# Editing an antibody Fv against a possible sterol transfer protein

The target is a possible sterol transfer protein from Rhodococcus, and the sequence used here may be just one domain of it.

Target sequence: MTKQLLSEEWIKEYGELWNTTPETTEGTSDLTVTIVYRVAEDTDNRRAQINLENGEVVYAGAVQEDKEPDFTLTAKLDVWRQFADGKLRAQRAIMMKKLKFDGPLMVALSHLSGLEAALGLFGRVTETEWS

The binder is an antibody Fv of 221 residues, made of a VH and a VL chain. Numbering runs sequentially along each chain and follows no antibody convention.

Starting design: VH: QVQLQQSDAELVKPGASVKISCKASGYTFTFSPIHWVKQKPEQGLEWIGYILRLSGITKYNEKFKGKATLTADKSSSTAYMQLNSLTSEDSAVYFCKMNIRKYWGQGTTLTVSS VL: DIVMTQSQKFMSTSLGNRVSVTCKASQNIGSYLAWFQQKPGQSPKTLIYSASNRLSGVPDRFTGSGSGTDFTLTINNVQSEDLAEYFCQQLSTLPYTFGGGTKLEIK

Predicted structure:
């Protein structure tokens, strides 16, 4: 059964994959933060949130409106697909203005390998609907 | 405090099947996959596979495909491993573990005896 | 599959000594290695994750080091309760393979 990118079922599997993946869990092990992913210029307004406690996902679901997230990553649908296919790196995407990154820069830079792994997980969620 | 409670030891005949359970208690880590590990005396540890409890998605060590089937019951925070077509080579202690690096169940001893 | 080799099956030492348990991976696994302690009749207990990070509650006399293919668990000031078998496990690539174990005996 296909899942729309960043839908509730999609982000729940993403969170489960995060927690079995050492590149994400250990790459973010000293982070307790909230992350929102968004599709830019999207008629369906696709977005989702994960909450980390010491590098482990403890929430994955709809954006929680009661608190501003620590990080927001925004990209067009085709850019998210490029991350999923392993054809684009976060640093290059930010430089090319394909990925909008909102949040504390020094925290992101000190955990860049873990955040790169987080983008790669987009390609591991099964049966993603990219339309 | 998180604990993984496994079902009791089993004594079974060759050719039978067995289903071992693993229940999380304390805090339920809904997004934490359950991994399964086999230990034979003097032979060390082997990773069997994992299950993503919410999605039901499984990954198996190729060695255990067809031998082990991993399932989960979302409502009871319980994961299961079924072992089929048992032989004496399946006699071992089986562990579940949550979060690849931290939490282990107490183990379930399986004895396959004719 | 990545082969994890613990070349010493048995080690013997005296209280207060320093011992090192080694683990070698058949290919580069970065720092994605864990160390486990298993006392007789018990389930394994995680000591070290990410090659060098002690889990909370693990005494600081246990240290992990190494990256790539060569890894070491060092136990300083060995205590009687350290009688156990020690295993490494790589967590880089499925299937997540274990070393064969090293049994530590205290004279």
């Amino acid at each position: 059964m296909t899942k729309q990118l960043l839908s509730e079922e999609w982000i729940k599997e993403y969170g489960e994959l995060w927690n079995t993946t050492p590149e994400t869990t250990e790459g973010t092990s000293d982070l307790t933060v909230t992350i929102v992913y968004r599709v830019a210029e999207d008629t369906d307004n696709r977005r989702a949130q994960i909450n980390l406690e010491n590098g482990e996902v403890v929430y994955a679901g709809a954006v929680q409106e009661d608190k501003e997230p620590d990080f927001t990553l925004t990209a067009k649908l085709d850019v998210w697909r490029q991350f999923a296919d392993g054809k684009l790196r976060a640093q290059r995407a930010i430089m090319m203005k394909k990925l909008k990154f909102d949040g504390p820069l020094m925290v992101a830079l000190s955990h860049l390998s873990g955040l790169e792994a987080a983008l790669g997980l987009f390609g591991r969620v099964t049966e993603t609907e990219w339309s | 405090q998180v604990q993984l409670q496994q079902s009791d030891a089993e004594l079974v005949k060759p050719g039978a099947s067995v289903k071992i359970s693993c229940k999380a208690s304390g805090y339920t880590f809904t997004f934490s996959p359950i991994h399964w590990v086999k230990q034979k005396p003097e032979q060390g540890l082997e990773w069997i596979g994992y299950i993503l409890r919410l999605s039901g998605i499984t990954k198996y060590n190729e060695k255990f495909k067809g031998k082990a089937t991993l399932t989960a019951d979302k409502s009871s925070s319980t994961a299961y491993m079924q072992l089929n077509s048992l032989t004496s080579e399946d006699s071992a202690v089986y562990f579940c573990k949550m979060n690849i690096r931290k939490y282990w169940g107490q183990g379930t001893t399986l004895t396959v005896s004719s | 599959d990545i082969v994890m080799t613990q070349s010493q099956k048995f080690m013997s030492t005296s209280l207060g000594n320093r011992v090192s348990v080694t683990c070698k991976a058949s290919q580069n696994i970065g720092s994605y290695l864990a160390w486990f302690q298993q006392k007789p009749g018990q389930s394994p207990k995680t000591l070290i994750y990410s090659a060098s990070n002690r889990l909370s509650g693990v005494p600081d006399r246990f240290t992990g080091s190494g990256s790539g293919t060569d890894f070491t668990l060092t136990i300083n000031n060995v205590q009687s309760e350290d009688l156990a078998e020690y295993f490494c496990q790589q967590l880089s690539t499925l299937p997540y393979t274990f070393g064969g174990g090293t049994k530590l005996e205290i004279k």

The site on the target combines a helical stretch from K12 to E26, strand residues E53 and E56 to A60, and loop residues S29 and T126. It is rich in glutamate. Every structure and outcome described here is a computed prediction, and none comes from an experiment.

In the starting model, VH F31 lies against target K12, G15 and V57 to A60. CDR-H2 gathers around target E16, CDR-H3 reaches target E56, and VL meets target T20, P22, E23 and E26. Each mutant is built on the running best and compared with it.

## VH S55E/VL Y96L

What happens when CDR-H2 gains a glutamate and CDR-L3 trades a tyrosine for leucine? The calculation strongly disfavors this mutant, so the starting design remains the running best.

VH S55 hydrogen-bonds to target E16 through both backbone and side chain, while VL Y96 bonds to the backbone of target T20. The mutant cannot be placed on the target with confidence, so its contacts are unknown. Glutamate could repel target E16, and leucine has no hydroxyl to offer, but the two effects cannot be separated.

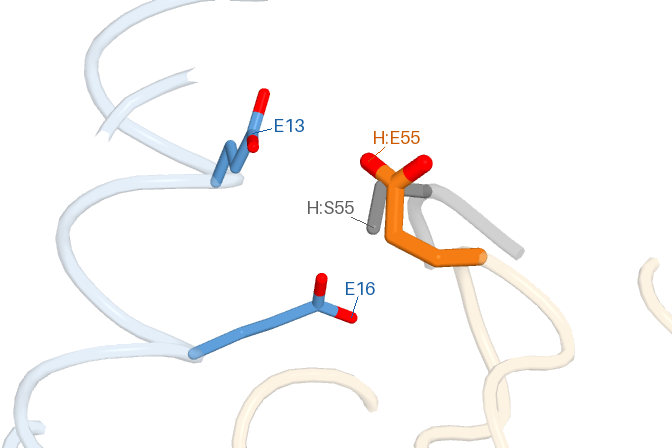
VH S55E is shown with target E13 and E16, with the old side chain gray, the new one orange and target residues blue, as in all the close-ups. Only one of the repeated predictions is pictured each time, with dashes for its possible hydrogen bonds; the discussion ignores those that don't recur across predictions.

## VH I100L/VL N53K

How does an isomer swap in CDR-H3 fare alongside a new lysine in CDR-L2? The pair is predicted to strengthen binding, and the mutant becomes the running best.

Neither original residue makes a lasting contact. Now VH L100 rests against target T20, and VL K53 grazes target E26 and S29. Leucine branches farther from the backbone than isoleucine, which may help it reach the helix, and a positive charge plausibly suits this acidic surface. Either edit could account for the gain.

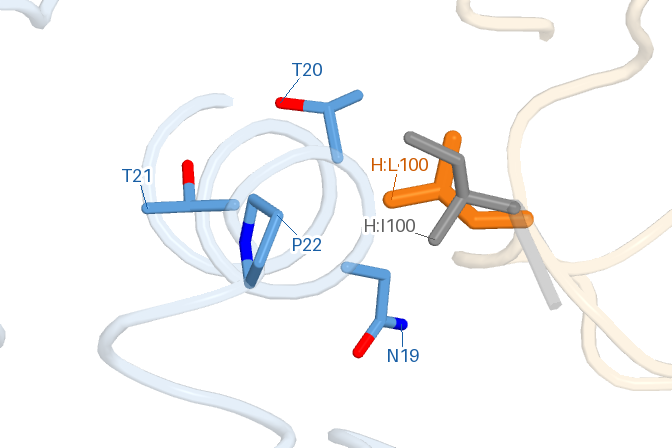
VH I100L is shown with target N19, T20, T21 and P22.

## VH T28N/VL L55H

Does it help to put asparagine in CDR-H1 and histidine in CDR-L2? Predicted binding is essentially unchanged, and neither edit is kept.

VH T28 has no stable contact, and asparagine there only brushes target V58. VL position 55 stays out of contact with either side chain. Elsewhere, VH L54 picks up target K12 and VH K102 forms a salt bridge with target E56, yet these additions bring no clear benefit.

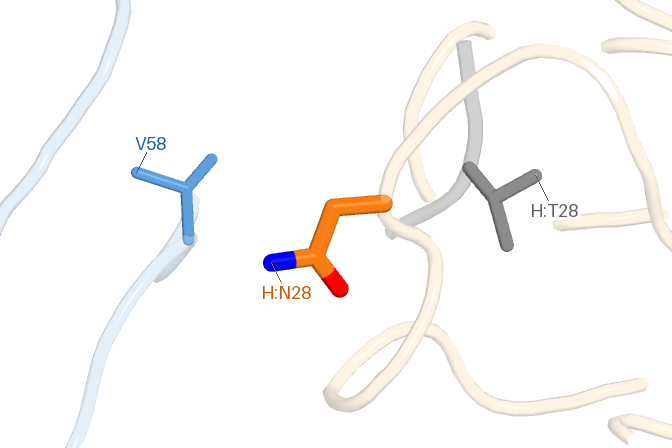
VH T28N is shown with target V58.

## VH L54D

What does aspartate do in place of a CDR-H2 leucine? It is predicted to weaken binding sharply, and the running best stands.

VH L54 packs against target E16 and also hydrogen-bonds to it through the backbone. Aspartate keeps that bond, but gives up the packing and brings its own negative charge close to the glutamate. The lost fit of leucine is a likely cost, probably compounded by repulsion.

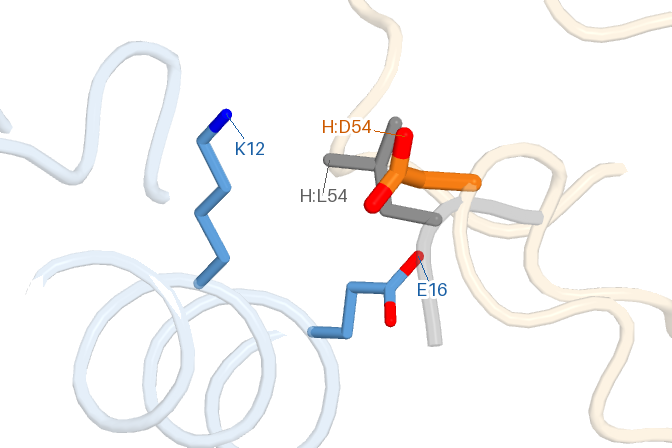
VH L54D is shown with target K12 and E16.

## VH S32R

Is an arginine in CDR-H1 welcome on this acidic site? The calculation disfavors it, so serine stays.

VH S32 only skims target N19, whereas arginine forms a salt bridge with target E56. VH H35 also regains a hydrogen bond to target T20, but neighboring VH F31 loses its packing against target V57. The bulky side chain may disturb how the phenylalanine sits, at a cost that the new charge pair does not repay.

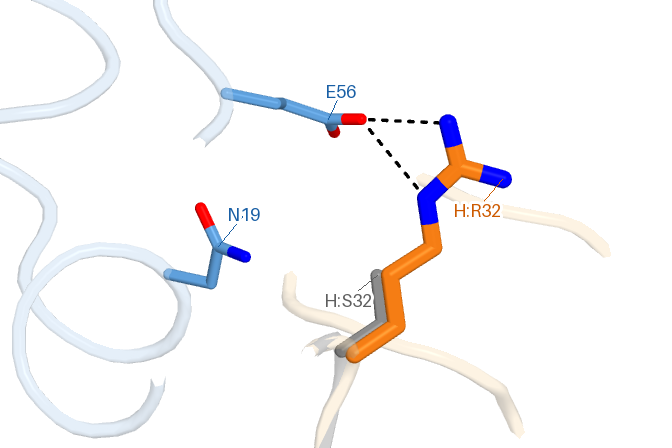
VH S32R is shown with target N19 and E56.

## VH T30D/I57V

What follows from an aspartate in CDR-H1 and a shorter side chain in CDR-H2? Binding is predicted to weaken, and the mutant is set aside.

VH position 30 makes only glancing contact with target E16, as threonine or as aspartate. VH V57 lies against target E13, just as isoleucine does. These nearly identical contacts do not explain the decline.

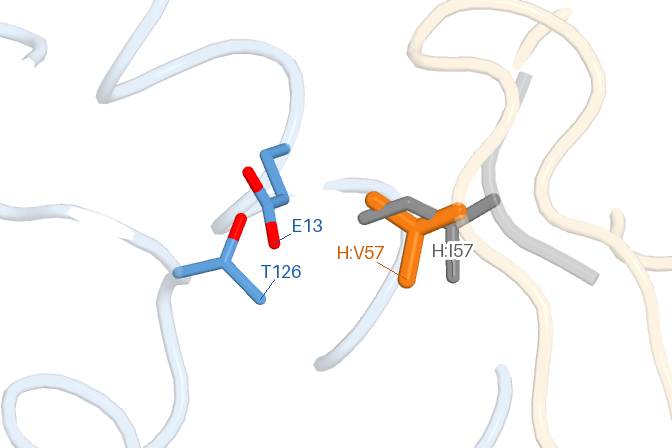
VH I57V is shown with target E13 and T126.

## VH T30K/P33S

How does CDR-H1 respond to a lysine and a serine together? This mutant is disfavored by the calculation, leaving the running best as it is.

VH K30 loses threonine's faint contact with target E16 and finds no acidic partner. VH P33 packs against target N19 and T20, and serine replaces that packing with a hydrogen bond to T20. VL S50 gains contact with target E26. Proline's close fit and rigid ring may be worth more than the new bond, though the lysine could also contribute.

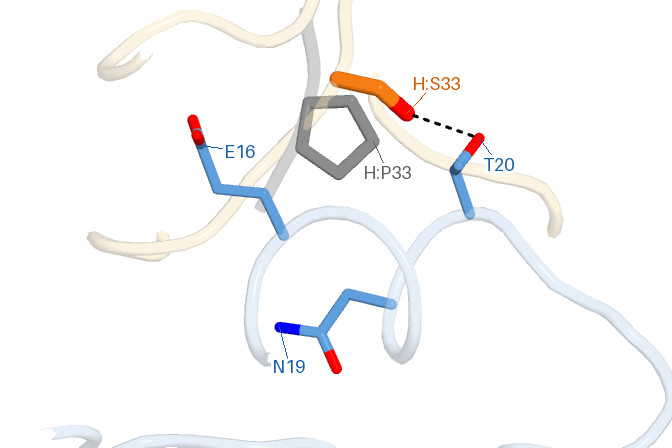
VH P33S is shown with target E16, N19 and T20.

## VH T30D/VL Y96Q

What if the CDR-H1 aspartate is paired with glutamine in CDR-L3? The calculation favors this combination, and both edits enter the running best.

VH D30 again just grazes target E16. VL Y96, which by now only brushes target T20, gives way to a glutamine with no lasting contact. Nothing in these contacts accounts for the gain. Since T30D also appears in a disfavored mutant, Y96Q is a tempting explanation, but it is not tested alone.

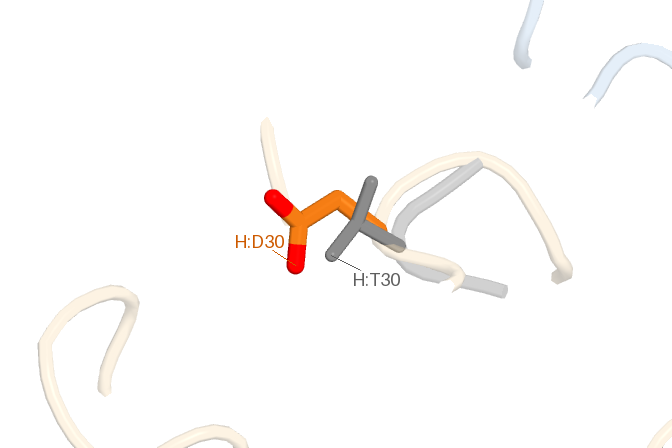
VH T30D is shown with no target residue near enough to be drawn.

## VH T28N/VL L55H with VH D30 and VL Q96 in place

Does this pair behave the same way on the updated running best? Here it is predicted to strengthen binding, and both edits are carried forward.

As before, VH N28 lightly touches target V58, where threonine makes no stable contact, and VL position 55 remains uninvolved. The differences lie elsewhere: VH S32 gains a hydrogen bond to target E56, and VH L100 packs against target N19. Small shifts in the loops may be responsible, suggesting that an edit's value depends on the sequence around it.

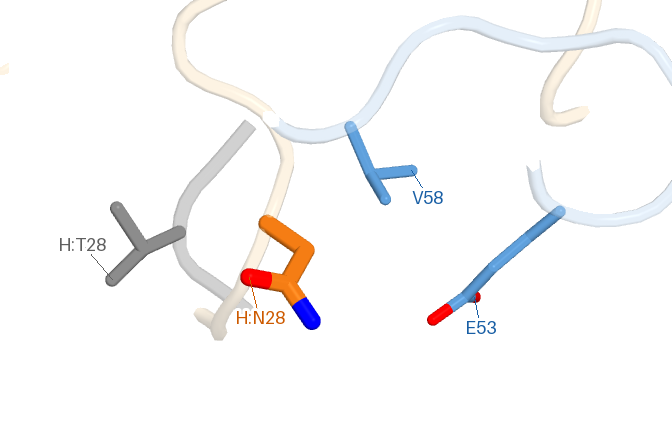
VH T28N is shown with target E53 and V58.

## VH S55E/VL Y32V

How does the CDR-H2 glutamate fare with valine in CDR-L1 as its partner? A large loss of binding is predicted, and neither edit is retained.

In the running best, VH S55 touches target E13 and hydrogen-bonds to target E16, while the ring of VL Y32 covers target P22, E23 and E26. No reliable placement emerges for the mutant. Both mutants carrying S55E behave this way, which suggests that an acid fits poorly beside the target's glutamates. Each also removes a tyrosine, however, so the cause remains uncertain.

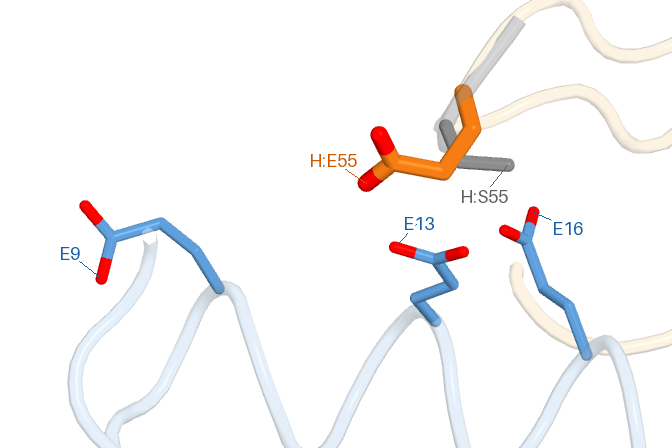
VH S55E is shown with target E9, E13 and E16.

## VH F31W/I57L

What comes of a larger ring in CDR-H1 and an isomer swap in CDR-H2? The mutant is heavily disfavored by the calculation, and the running best holds.

VH W31 keeps phenylalanine's contacts with target G15 and V57 to A60, along with the backbone hydrogen bond to target N19, but loses target K12. VH L57 only grazes target E13, against which isoleucine packs. The bond from VH S32 to target E56 also disappears. Tryptophan may be too large for the space between helix and strand, although leucine could share the blame.

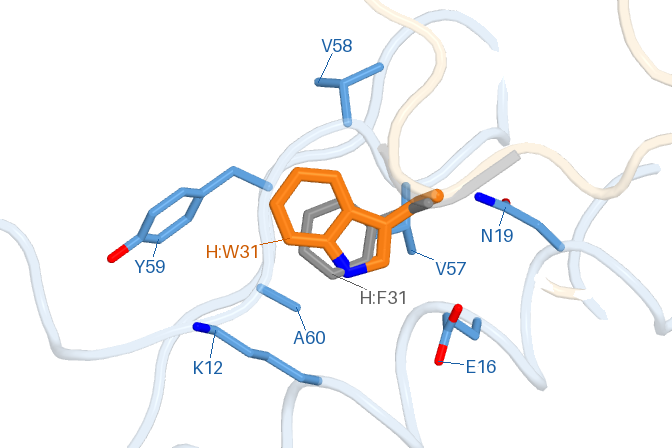
VH F31W is shown with target K12, E16, N19, V57, V58, Y59 and A60.

## VH L52I/L54M

Can other hydrophobic residues stand in for two CDR-H2 leucines? Predicted binding falls steeply, so both leucines stay.

VH I52 still packs against target E16, but VH M54 loses both the packing and the backbone bond that leucine makes there. VH R53 loses its backbone bond to target E16 too, VH S55 leaves target E13, and VH F31 leaves target V57. A new salt bridge from VH R101 to target E53 does not compensate. The loop appears to depend on side-chain shape as well as hydrophobicity, though either edit could have unsettled it.

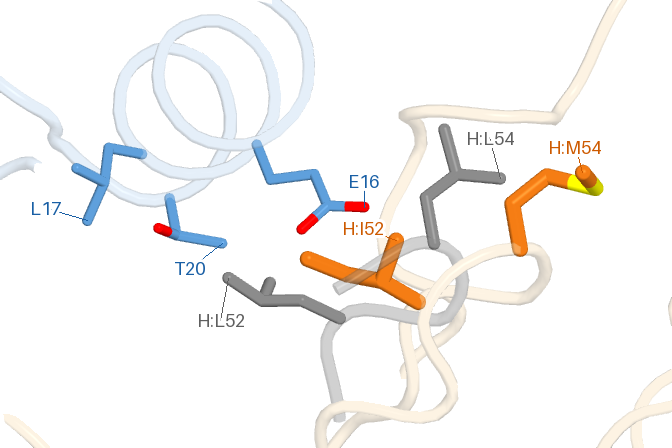
VH L52I/L54M is shown with target E16, L17 and T20.

## VL G30N

Does replacing a CDR-L1 glycine with asparagine matter? The edit is favored by the calculation and joins the running best.

Neither residue makes a stable contact with the target, so the contacts offer no explanation. Asparagine is less flexible than glycine and might steady the loop that carries VL Y32, but that is conjecture.

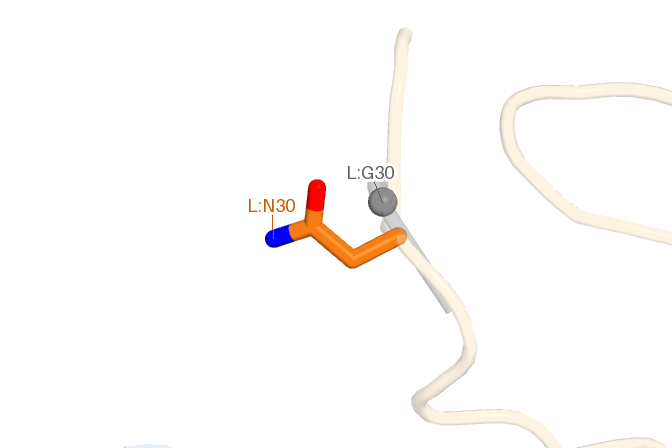
VL G30N is shown with no target residue close enough to appear.

## VH I57V/R101G

What is the effect of valine in CDR-H2 together with glycine in CDR-H3? These edits are predicted to weaken binding and are dropped.

VH V57 preserves the packing against target E13. VH R101 lies against target E56 and forms a salt bridge with it, and glycine does neither. VH L100 shifts from target N19 and E56 to target T20 and P22, while VH N99 replaces VH S32 as a hydrogen-bond partner of target E56. The lost charge pair looks like the main cost.

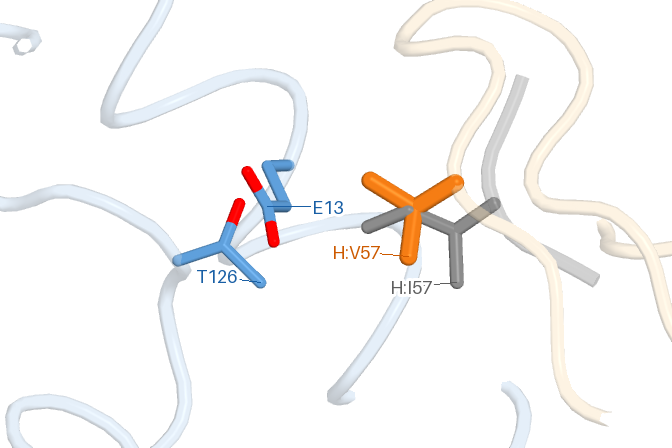
VH I57V is shown with target E13 and T126.

## VH I57V

What does the valine do by itself? The calculation finds little difference, so the running best keeps isoleucine.

Both side chains pack against target E13, and isoleucine's extra carbon seems dispensable. Because the background is the same, this points to R101G as the source of the preceding loss. It leaves the earlier T30D/I57V result unresolved, since that mutant has a different background.

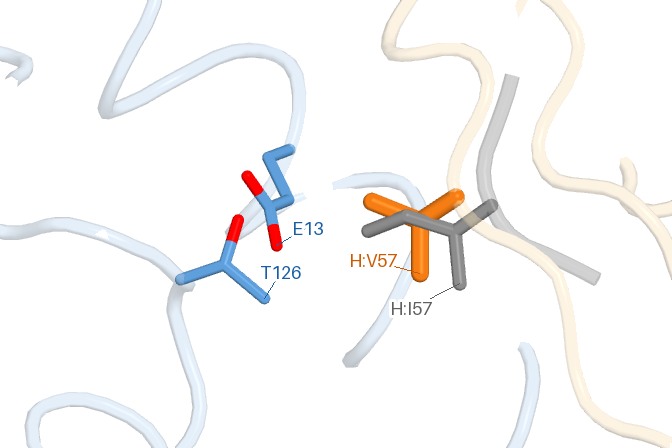
VH I57V is shown beside target E13 and T126.

## VH P33A/L54G

How do smaller residues in both CDR-H1 and CDR-H2 fare? The calculation disfavors them by a wide margin, and the running best is unchanged.

VH A33 keeps proline's contact with target T20 but loses target N19. VH G54 retains the backbone bond to target E16 without leucine's packing. VH N28, F31 and S32 lose contact with target V58, G15 and E56, respectively. VH H35 gains a bond to target T20, and VH L100 gains target T20 and T21, but these do not offset the losses. Every replacement tried at VH 54 loses the packing against target E16, which suggests that leucine's fit matters, although P33A may add to the cost.

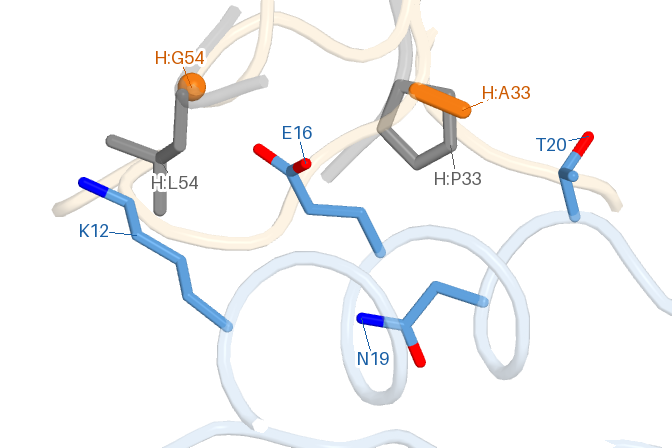
VH P33A/L54G is shown with target K12, E16, N19 and T20.

## The final design

The best design overall carries VH T28N/T30D/I100L and VL G30N/N53K/L55H/Y96Q. It is predicted to bind much more strongly than the starting design, and its interface is modelled with confidence.

Final design: VH: QVQLQQSDAELVKPGASVKISCKASGYNFDFSPIHWVKQKPEQGLEWIGYILRLSGITKYNEKFKGKATLTADKSSSTAYMQLNSLTSEDSAVYFCKMNLRKYWGQGTTLTVSS VL: DIVMTQSQKFMSTSLGNRVSVTCKASQNINSYLAWFQQKPGQSPKTLIYSASKRHSGVPDRFTGSGSGTDFTLTINNVQSEDLAEYFCQQLSTLPQTFGGGTKLEIK

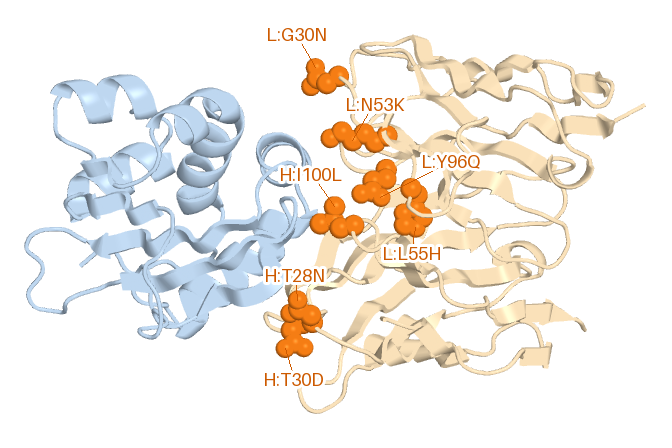
The whole final complex is shown with the target pale blue, the binder pale orange and the side chains that differ from the start as orange spheres.

## What this target wants from a binder

The predictions favor keeping the VH core. Phenylalanine at VH 31 spans target K12, G15 and V57 to A60, and proline at VH 33 fits against target N19 and T20, with VH Y50 also meeting T20. Target E16 is held by leucines at VH 52 and 54, serine at VH 55 and backbone hydrogen bonds from VH 53 to 55. Isoleucine or valine at VH 57 covers target E13. Target E56 is best served by arginine at VH 101 and a small serine at VH 32.

Around that core, the favored design has VH L100 against target N19, T25 and E56, and VH N28 against target V58. VL Y32 covers target P22 and E26, while VL S50 and K53 hydrogen-bond to target E26 and S29, respectively. VL N30, H55 and Q96 have no steady contact, and only N30 is shown to be favored on its own.

The predictions argue against acids at VH 54 and probably VH 55, extra bulk at VH 31 or 32, and giving up VH P33, L54 or R101, though several of these warnings rest on paired edits. Despite the site's acidity, the calculation does not reliably reward added positive charge, and it favors designs that preserve the close fit of CDR-H1 and CDR-H2.